# A nanobody against a Pneumocystis COX assembly protein

A tryptophan, large and flat, stands out in the N-terminal loop of the COX assembly mitochondrial protein from Pneumocystis. That loop and a helical stretch rich in charged residues formed the site for a nanobody.

Target sequence: MSRLWSFHDEEEIRKIFMKNLNIACYDVIKKFAECASGKTFSTLWKCHSEKQSMNECIRLNALPENYDRARDIYMERIQMNRILKEKKQNSEIYQEREEKIYSK

Starting nanobody: QVQLQESGGGLVQAGGSLRLSCAASGSTVSRSIMTWYRQAPGKQREWVATMFTSGIILYASSVEGRFTLSRDNAKNTVYLQMNSLKPEDTAVYYCNLLSASGNYWGQGTQVTVSS

Structure prediction before any mutation:
Amino acid sequence: MSRLWSFHDEEEIRKIFMKNLNIACYDVIKKFAECASGKTFSTLWKCHSEKQSMNECIRLNALPENYDRARDIYMERIQMNRILKEKKQNSEIYQEREEKIYSK
Amino acid sequence: QVQLQESGGGLVQAGGSLRLSCAASGSTVSRSIMTWYRQAPGKQREWVATMFTSGIILYASSVEGRFTLSRDNAKNTVYLQMNSLKPEDTAVYYCNLLSASGNYWGQGTQVTVSS
Repeated sequence: MSRLWSFHDEEEIRKIFMKNLNIACYDVIKKFAECASGKTFSTLWKCHSEKQSMNECIRLNALPENYDRARDIYMERIQMNRILKEKKQNSEIYQEREEKIYSK
Repeated sequence: QVQLQESGGGLVQAGGSLRLSCAASGSTVSRSIMTWYRQAPGKQREWVATMFTSGIILYASSVEGRFTLSRDNAKNTVYLQMNSLKPEDTAVYYCNLLSASGNYWGQGTQVTVSS
């Protein structure tokens, strides 16, 4: 059976993908930002090495398998929410049956 | 092609034990959300237990403490150990595999608990 991804589902998956990318590349993004701090456009070229490191990290963490990982995380999150709801409903039904038995 | 084969069902006396197996092919159980459901005649299908890819396991209140879900990644198989069985556990037990690629079901295995 084919699986359908809504616009909302794809948006949430993209958010997870971007979060994972930002976490993986935090250090190199920070180093570029620190280097660029206090520089003008005309002197920003001095941060070329830091920019290259940042761009390479982003490239290596924006591969198709990184998106696949984000999709797996989203699927687990959605299914966990569904099962927790099922568990809560099951517990309520079970407790109601026990109360009914003992109240008679 | 993803296929699930349940086994281990049968007839058992109340208080007894059974171990159900769900062997998967065409998909990896460790990267899938594995769920057991059961359905008694004339009743709605009931959720029993779920193992998430993280290894987190959740159980229905009716079976918690009596049933144990486990996974053997080398055999690509999940197990449901059912202890202290009661007549109300009588049902067809279904294995479900959910992954990003699809939602798959086994044919079910009958469990009958006599008093």

All structures and binding effects here were computed, not measured, and may be mistaken. Numbering runs sequentially along each chain, without an antibody scheme. Every swap was in the binder, and each mutant was built from and compared with the current lead, initially the starting nanobody.

## The CDR loops along the helix

The first mutant was T50->V + A100->D. In CDR2, T50 had rested on target I83, while A100 in CDR3 touched target R71 and hydrogen-bonded through its backbone to target R3. The pair was predicted to destabilize the complex greatly. No reliable pose emerged, so nearby arginines were evidently no guarantee that an acid would fit, though either swap could have been responsible.

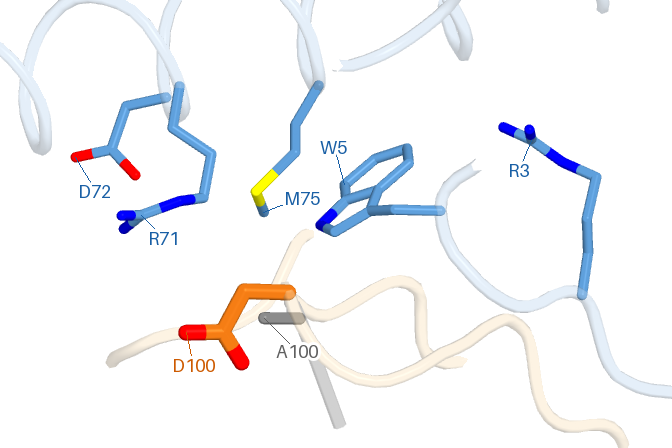
A100->D near target R3, R71 and D72, with the old side chain gray, the new one orange and target residues blue. These views use one predicted model apiece and draw its polar contacts as dashes; the text follows the consensus of the predictions, so the two can differ.

In T53->Y + L98->D, the CDR2 threonine had hydrogen-bonded to target E76, and the CDR3 leucine had lain against target M75 and Q79. This mutant came out behind in the prediction. Y53 touched target D72 and E76 without those hydrogen bonds, and D98 traded Q79 for a salt bridge to target R3. That bridge and new backbone bonds to the target's loop apparently could not offset the losses.

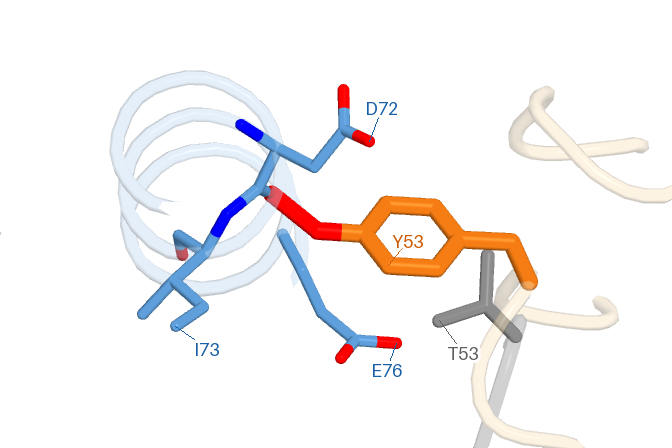
T53->Y beside target D72, I73 and E76.

R31->N + A100->E changed a CDR1 arginine that grazed target D72, along with the alanine against target R71. Affinity was expected to fall sharply. The model found no dependable placement. Both mutants with an acid at 100 had now fared badly, suggesting a poor fit there, although neither isolated it.

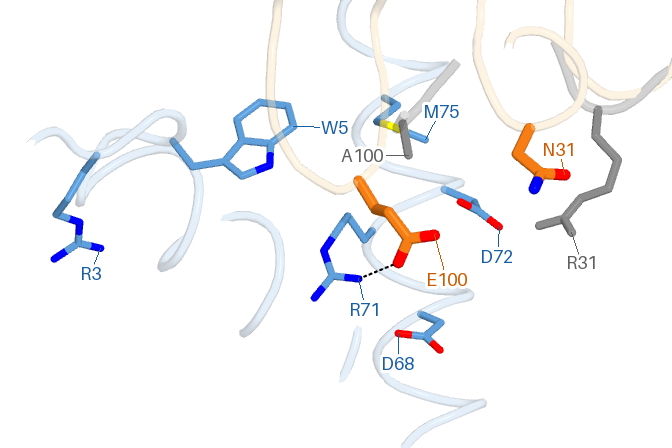
R31->N + A100->E near target R3, D68, R71 and D72.

Next came T28->D + S99->G. T28 in CDR1 had no lasting target contact, and S99 in CDR3 only brushed target R3 and M75. The modelled interaction got stronger, and this mutant became the current lead. The binder shifted: G99 made a backbone hydrogen bond to target W5, binder T35 and Y37 engaged target Q79, and binder T50 left target I83. D28 made no steady contact. Glycine's flexibility may have let CDR3 settle against the target's loop, but the swaps were not tested separately.

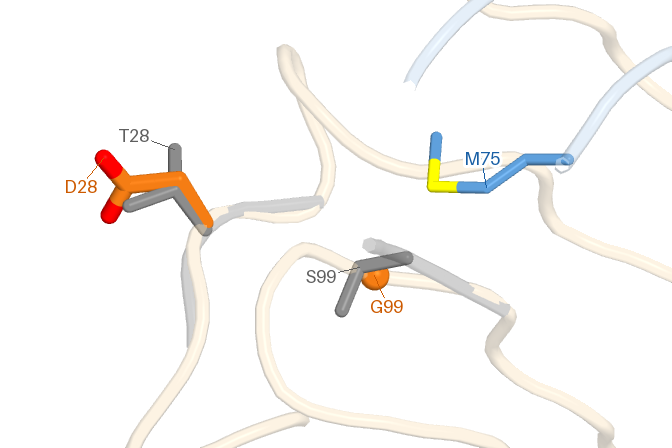
T28->D + S99->G in superposed binders, with target M75.

## Around target Q79 and the edge of CDR3

I33->L + N96->G altered a CDR1 isoleucine nestled against target M75, E76 and Q79, and a CDR3 asparagine hydrogen-bonded to target R82. The prediction put it far behind, with no trustworthy pose. Leucine branches differently from isoleucine and glycine has no side chain to bond with, so either could have mattered.

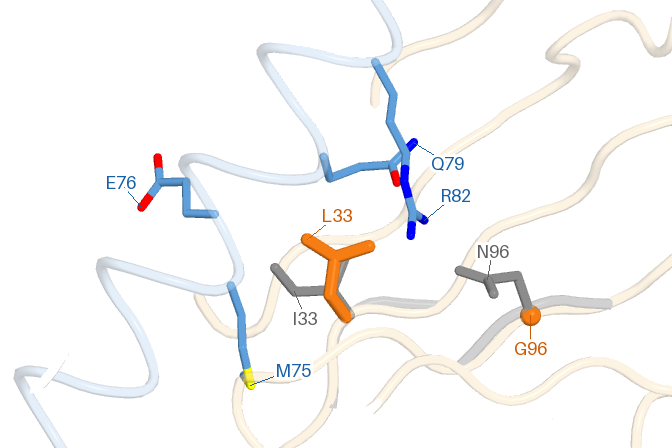
I33->L + N96->G overlaid on the lead's pose, with target M75, E76, Q79 and R82.

In the lead, T50 touched and hydrogen-bonded to target Q79, while N96 bonded to target R82. Swapping both, T50->S + N96->W, was expected to reduce affinity. Serine kept its hydrogen bond but lost the packing, and tryptophan leaned on Q79 and R82 without bonding. Binder L98 also lost Q79. Despite a new salt bridge from binder R31 to target D72, the fit around Q79 had probably loosened.

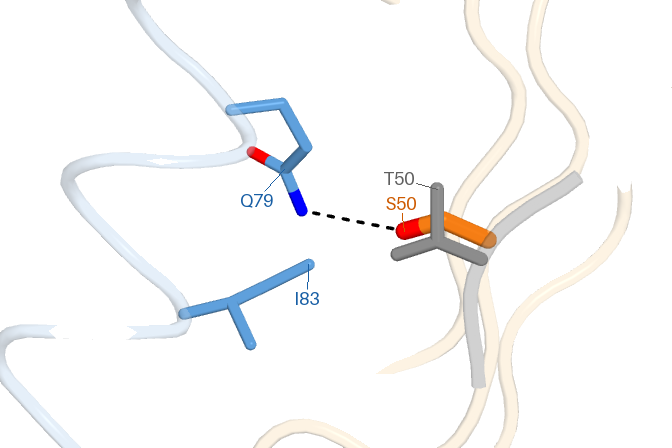
T50->S beside target Q79 and I83.

F52->L + S101->G replaced a CDR2 ring spanning target E76, Q79 and M80, and a serine whose backbone paired with that of target W5. The modelled interaction got weaker. G101 preserved the pairing, but L52 scarcely reached E76, and binder N103 lost its packing on W5. Leucine was probably too small to cover the helix as phenylalanine had.

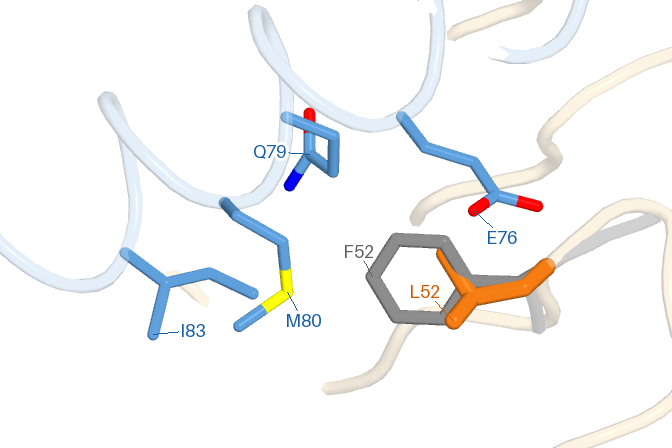
F52->L facing target E76, Q79, M80 and I83.

L58->I + S101->N combined that serine with a CDR2 leucine resting on target M80. It was predicted to destabilize the complex. I58 only skimmed target M80 and I83. N101 kept the backbone bond, yet binder N103 again lost its packing on target W5. Both replacements at 101 had accompanied that loss, hinting that serine helped shape CDR3.

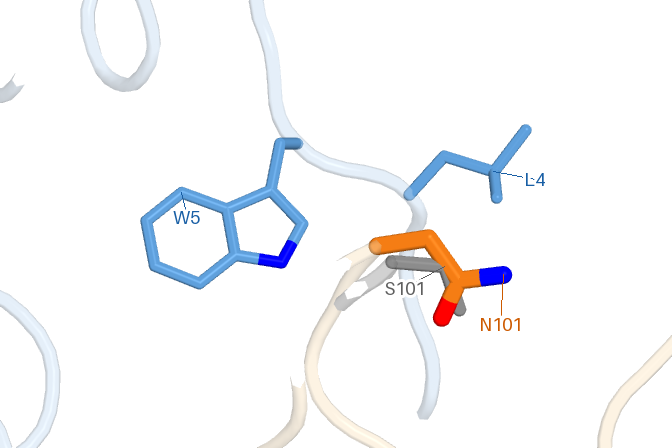
S101->N next to target L4 and W5.

## CDR1 and CDR2 against the two methionines

R31->E + I33->T changed two CDR1 residues: R31 lightly touched target D72 and M75, and I33 sat on target M75, E76 and Q79. A large drop in affinity was predicted, and no convincing pose was found. Glutamate may have been repelled by the acidic helix, while threonine offered less nonpolar surface.

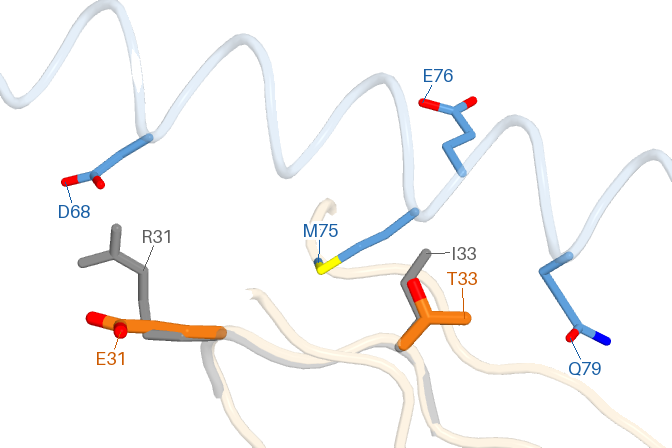
R31->E + I33->T overlaid on the lead's pose, with target D68, M75, E76 and Q79.

I33->M + L58->I exchanged hydrophobic residues that lay against target M75 and M80, respectively. It came out far behind in the prediction, without a settled pose. L58->I had appeared earlier with a milder loss, which cast suspicion on the longer, more flexible methionine at 33.

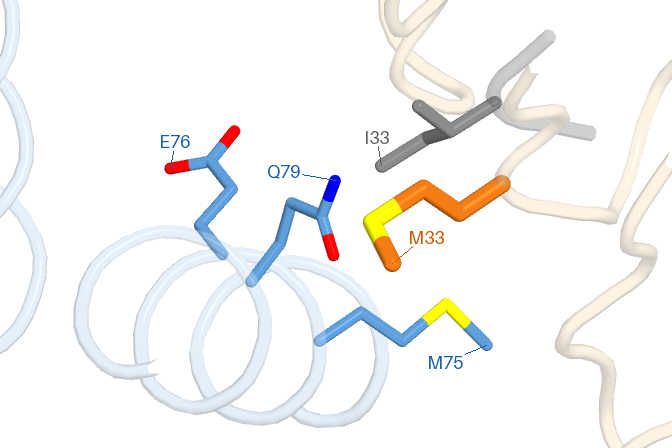
I33->M beside target M75, E76 and Q79.

F52->Y + L58->Y put tyrosines at two positions that both touched target M80. The modelled interaction became much weaker, and the binder could not be placed reliably. An added hydroxyl at 52 and a whole ring at 58 may have crowded the helix.

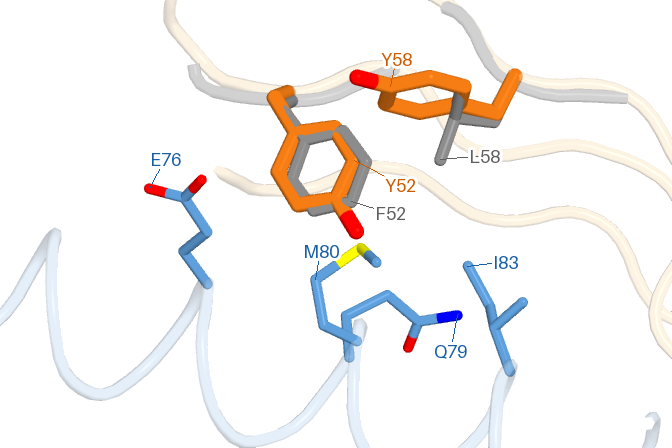
F52->Y + L58->Y overlaid on the lead's pose, with target E76, Q79, M80 and I83.

## CDR3 between the N-terminal loop and the helix

G102->V + N103->Q concerned the end of CDR3. G102 brushed target R3, L4 and W5, while N103 paired with the backbone of R3 and lay on W5. These swaps were predicted to destabilize the complex severely. No credible pose remained, perhaps because valine restricted the backbone or glutamine was too long.

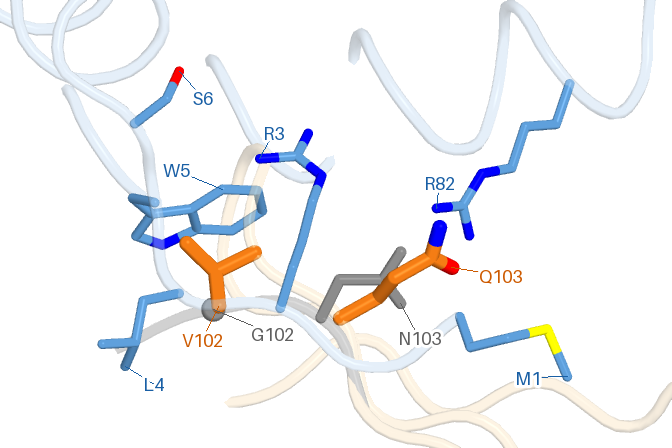
G102->V + N103->Q overlaid on the lead's pose, with target R3, L4, W5 and R82.

L58->I + N96->L revisited the contact with target M80 and the hydrogen bond to target R82. Predicted affinity fell steeply. The binder moved, bringing I58 onto target I83, L84 and K87 and leaving L96 without a steady partner. Binder I33 lost target M75, and binder T35 and Y37 lost target Q79. All three replacements of N96 had come in weaker mutants, suggesting that its hydrogen bond helped hold the pose.

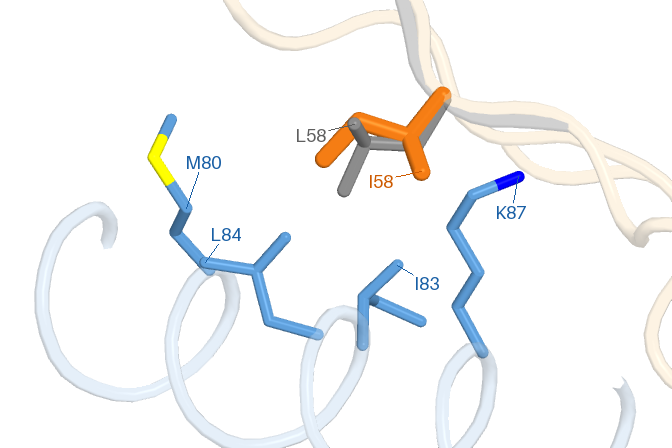
L58->I in superposed binders, with target M80, I83, L84 and K87.

L58->R + G99->K placed long cations where leucine had touched target M80 and glycine's backbone had bonded to target W5. The mutant fell far behind in the prediction and had no reliable pose. Charge probably suited the methionine poorly, and position 99 may have lacked room.

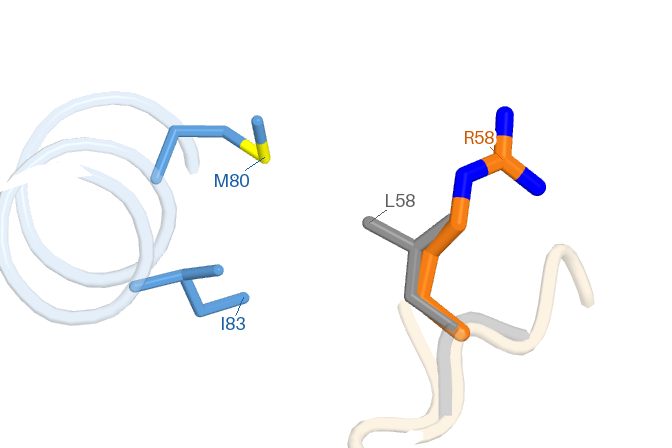
L58->R overlaid on the lead's pose, with target M80 and I83.

In I56->T + N103->D, the CDR2 isoleucine had no steady contact, whereas the asparagine engaged target R3 and W5. The pair was expected to enhance affinity and became the current lead, retaining D28 and G99. D103 preserved both contacts and added a salt bridge to target R82, while T56 stayed uninvolved. Aspartate supplies charge in nearly the same shape as asparagine, making it the likelier, though not isolated, cause.

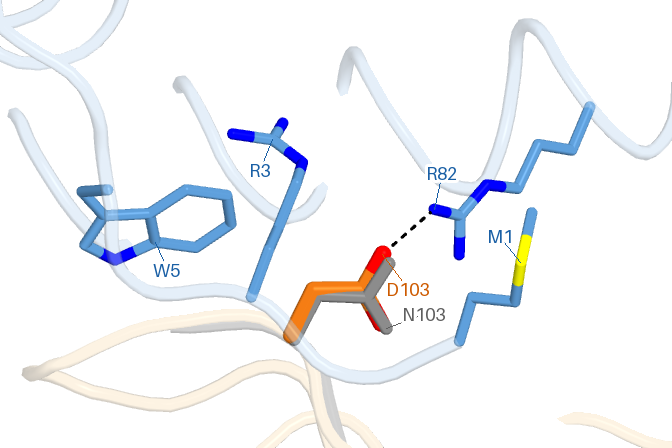
N103->D among target M1, R3, W5 and R82.

G99->I + Y104->V changed the glycine bonded to target W5 and a CDR3 tyrosine lying on target S2. The modelled interaction weakened greatly. I99 lost the hydrogen bond and barely met target W5 and M75, and V104 had no lasting contact. Binder L98 and A100 also lost packing on the helix. As with lysine, bulk at 99 may have displaced the loop.

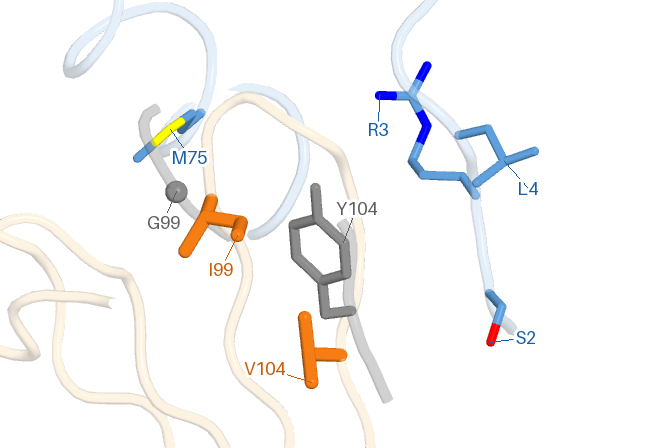
G99->I + Y104->V near target S2, R3, L4 and M75.

A100->G + D103->N removed a methyl group touching target R71 and the charge paired with target R82. This was expected to reduce affinity. Both positions kept their backbone bonds, but G100 lost R71, and N103 offered R82 only a neutral hydrogen bond. The result fitted a role for the salt bridge, although the missing methyl could also have contributed.

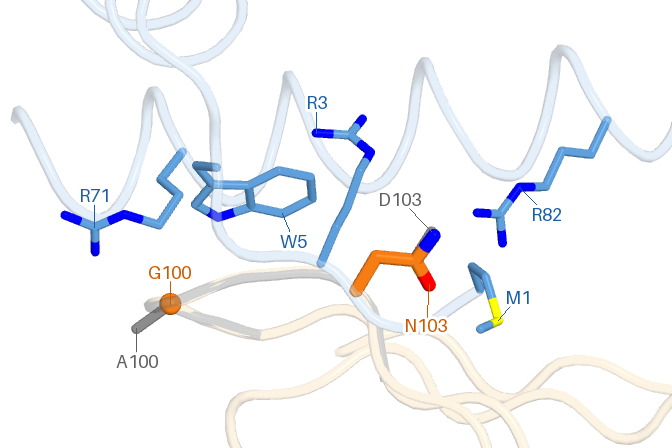
A100->G + D103->N near target R3, W5, R71 and R82.

L98->N + D103->F replaced a leucine touching target W5, M75, I78 and Q79, and the aspartate bridging to target R82. The complex was predicted to be far less stable, with no dependable pose. Asparagine was probably too polar for that largely hydrophobic patch, and phenylalanine could not form the salt bridge.

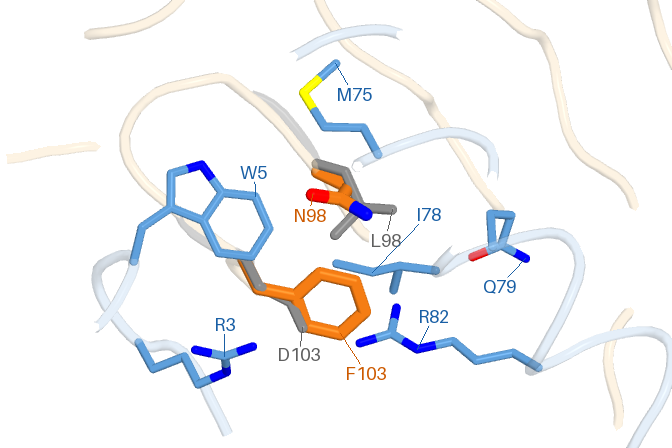
L98->N + D103->F overlaid on the lead's pose, with target W5, M75, I78, Q79 and R82.

## What the target wanted

The best design carried T28->D + I56->T + S99->G + N103->D. It came out far ahead of the start in the prediction, with a confidently modelled interface.

Final nanobody: QVQLQESGGGLVQAGGSLRLSCAASGSDVSRSIMTWYRQAPGKQREWVATMFTSGTILYASSVEGRFTLSRDNAKNTVYLQMNSLKPEDTAVYYCNLLGASGDYWGQGTQVTVSS

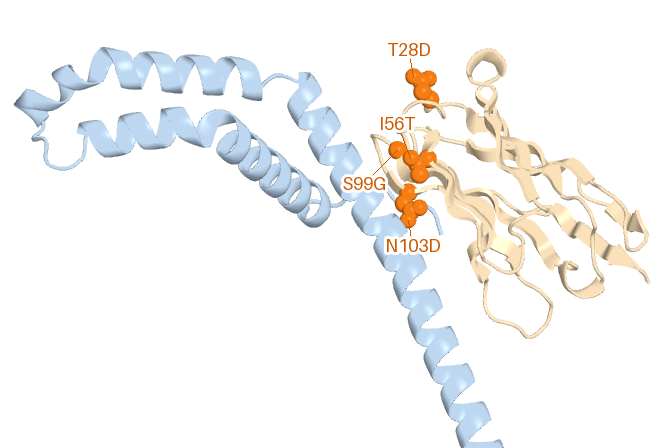
The final complex, with the target pale blue, the binder pale orange and side chains that differ from the start as orange spheres.

Because swaps came in pairs, individual preferences remained inferences. Along the helix, the predictions favored closely fitting hydrophobic binder residues: I33 on target M75 and E76, F52 across target E76, Q79 and M80, and L98 between target W5, M75 and I78. Target Q79 took hydrogen bonds from binder Y37 and T50. Keeping binder L58 and the small, polar N96 was also favored.

At the target's N-terminal loop, the predictions favored a compact CDR3, with G99, A100 and S101 bonding through their backbones to target W5, and Y104 covering target S2. Position 103 suited a short acid that could reach target R82 while pairing with the backbone of target R3.

The predictions argued against bulk at binder position 99, acids at 100, polar residues at 98, and even conservative replacements for I33 or F52. The favored swaps were small ones that left the hydrophobic contacts at 33, 52 and 98 in place.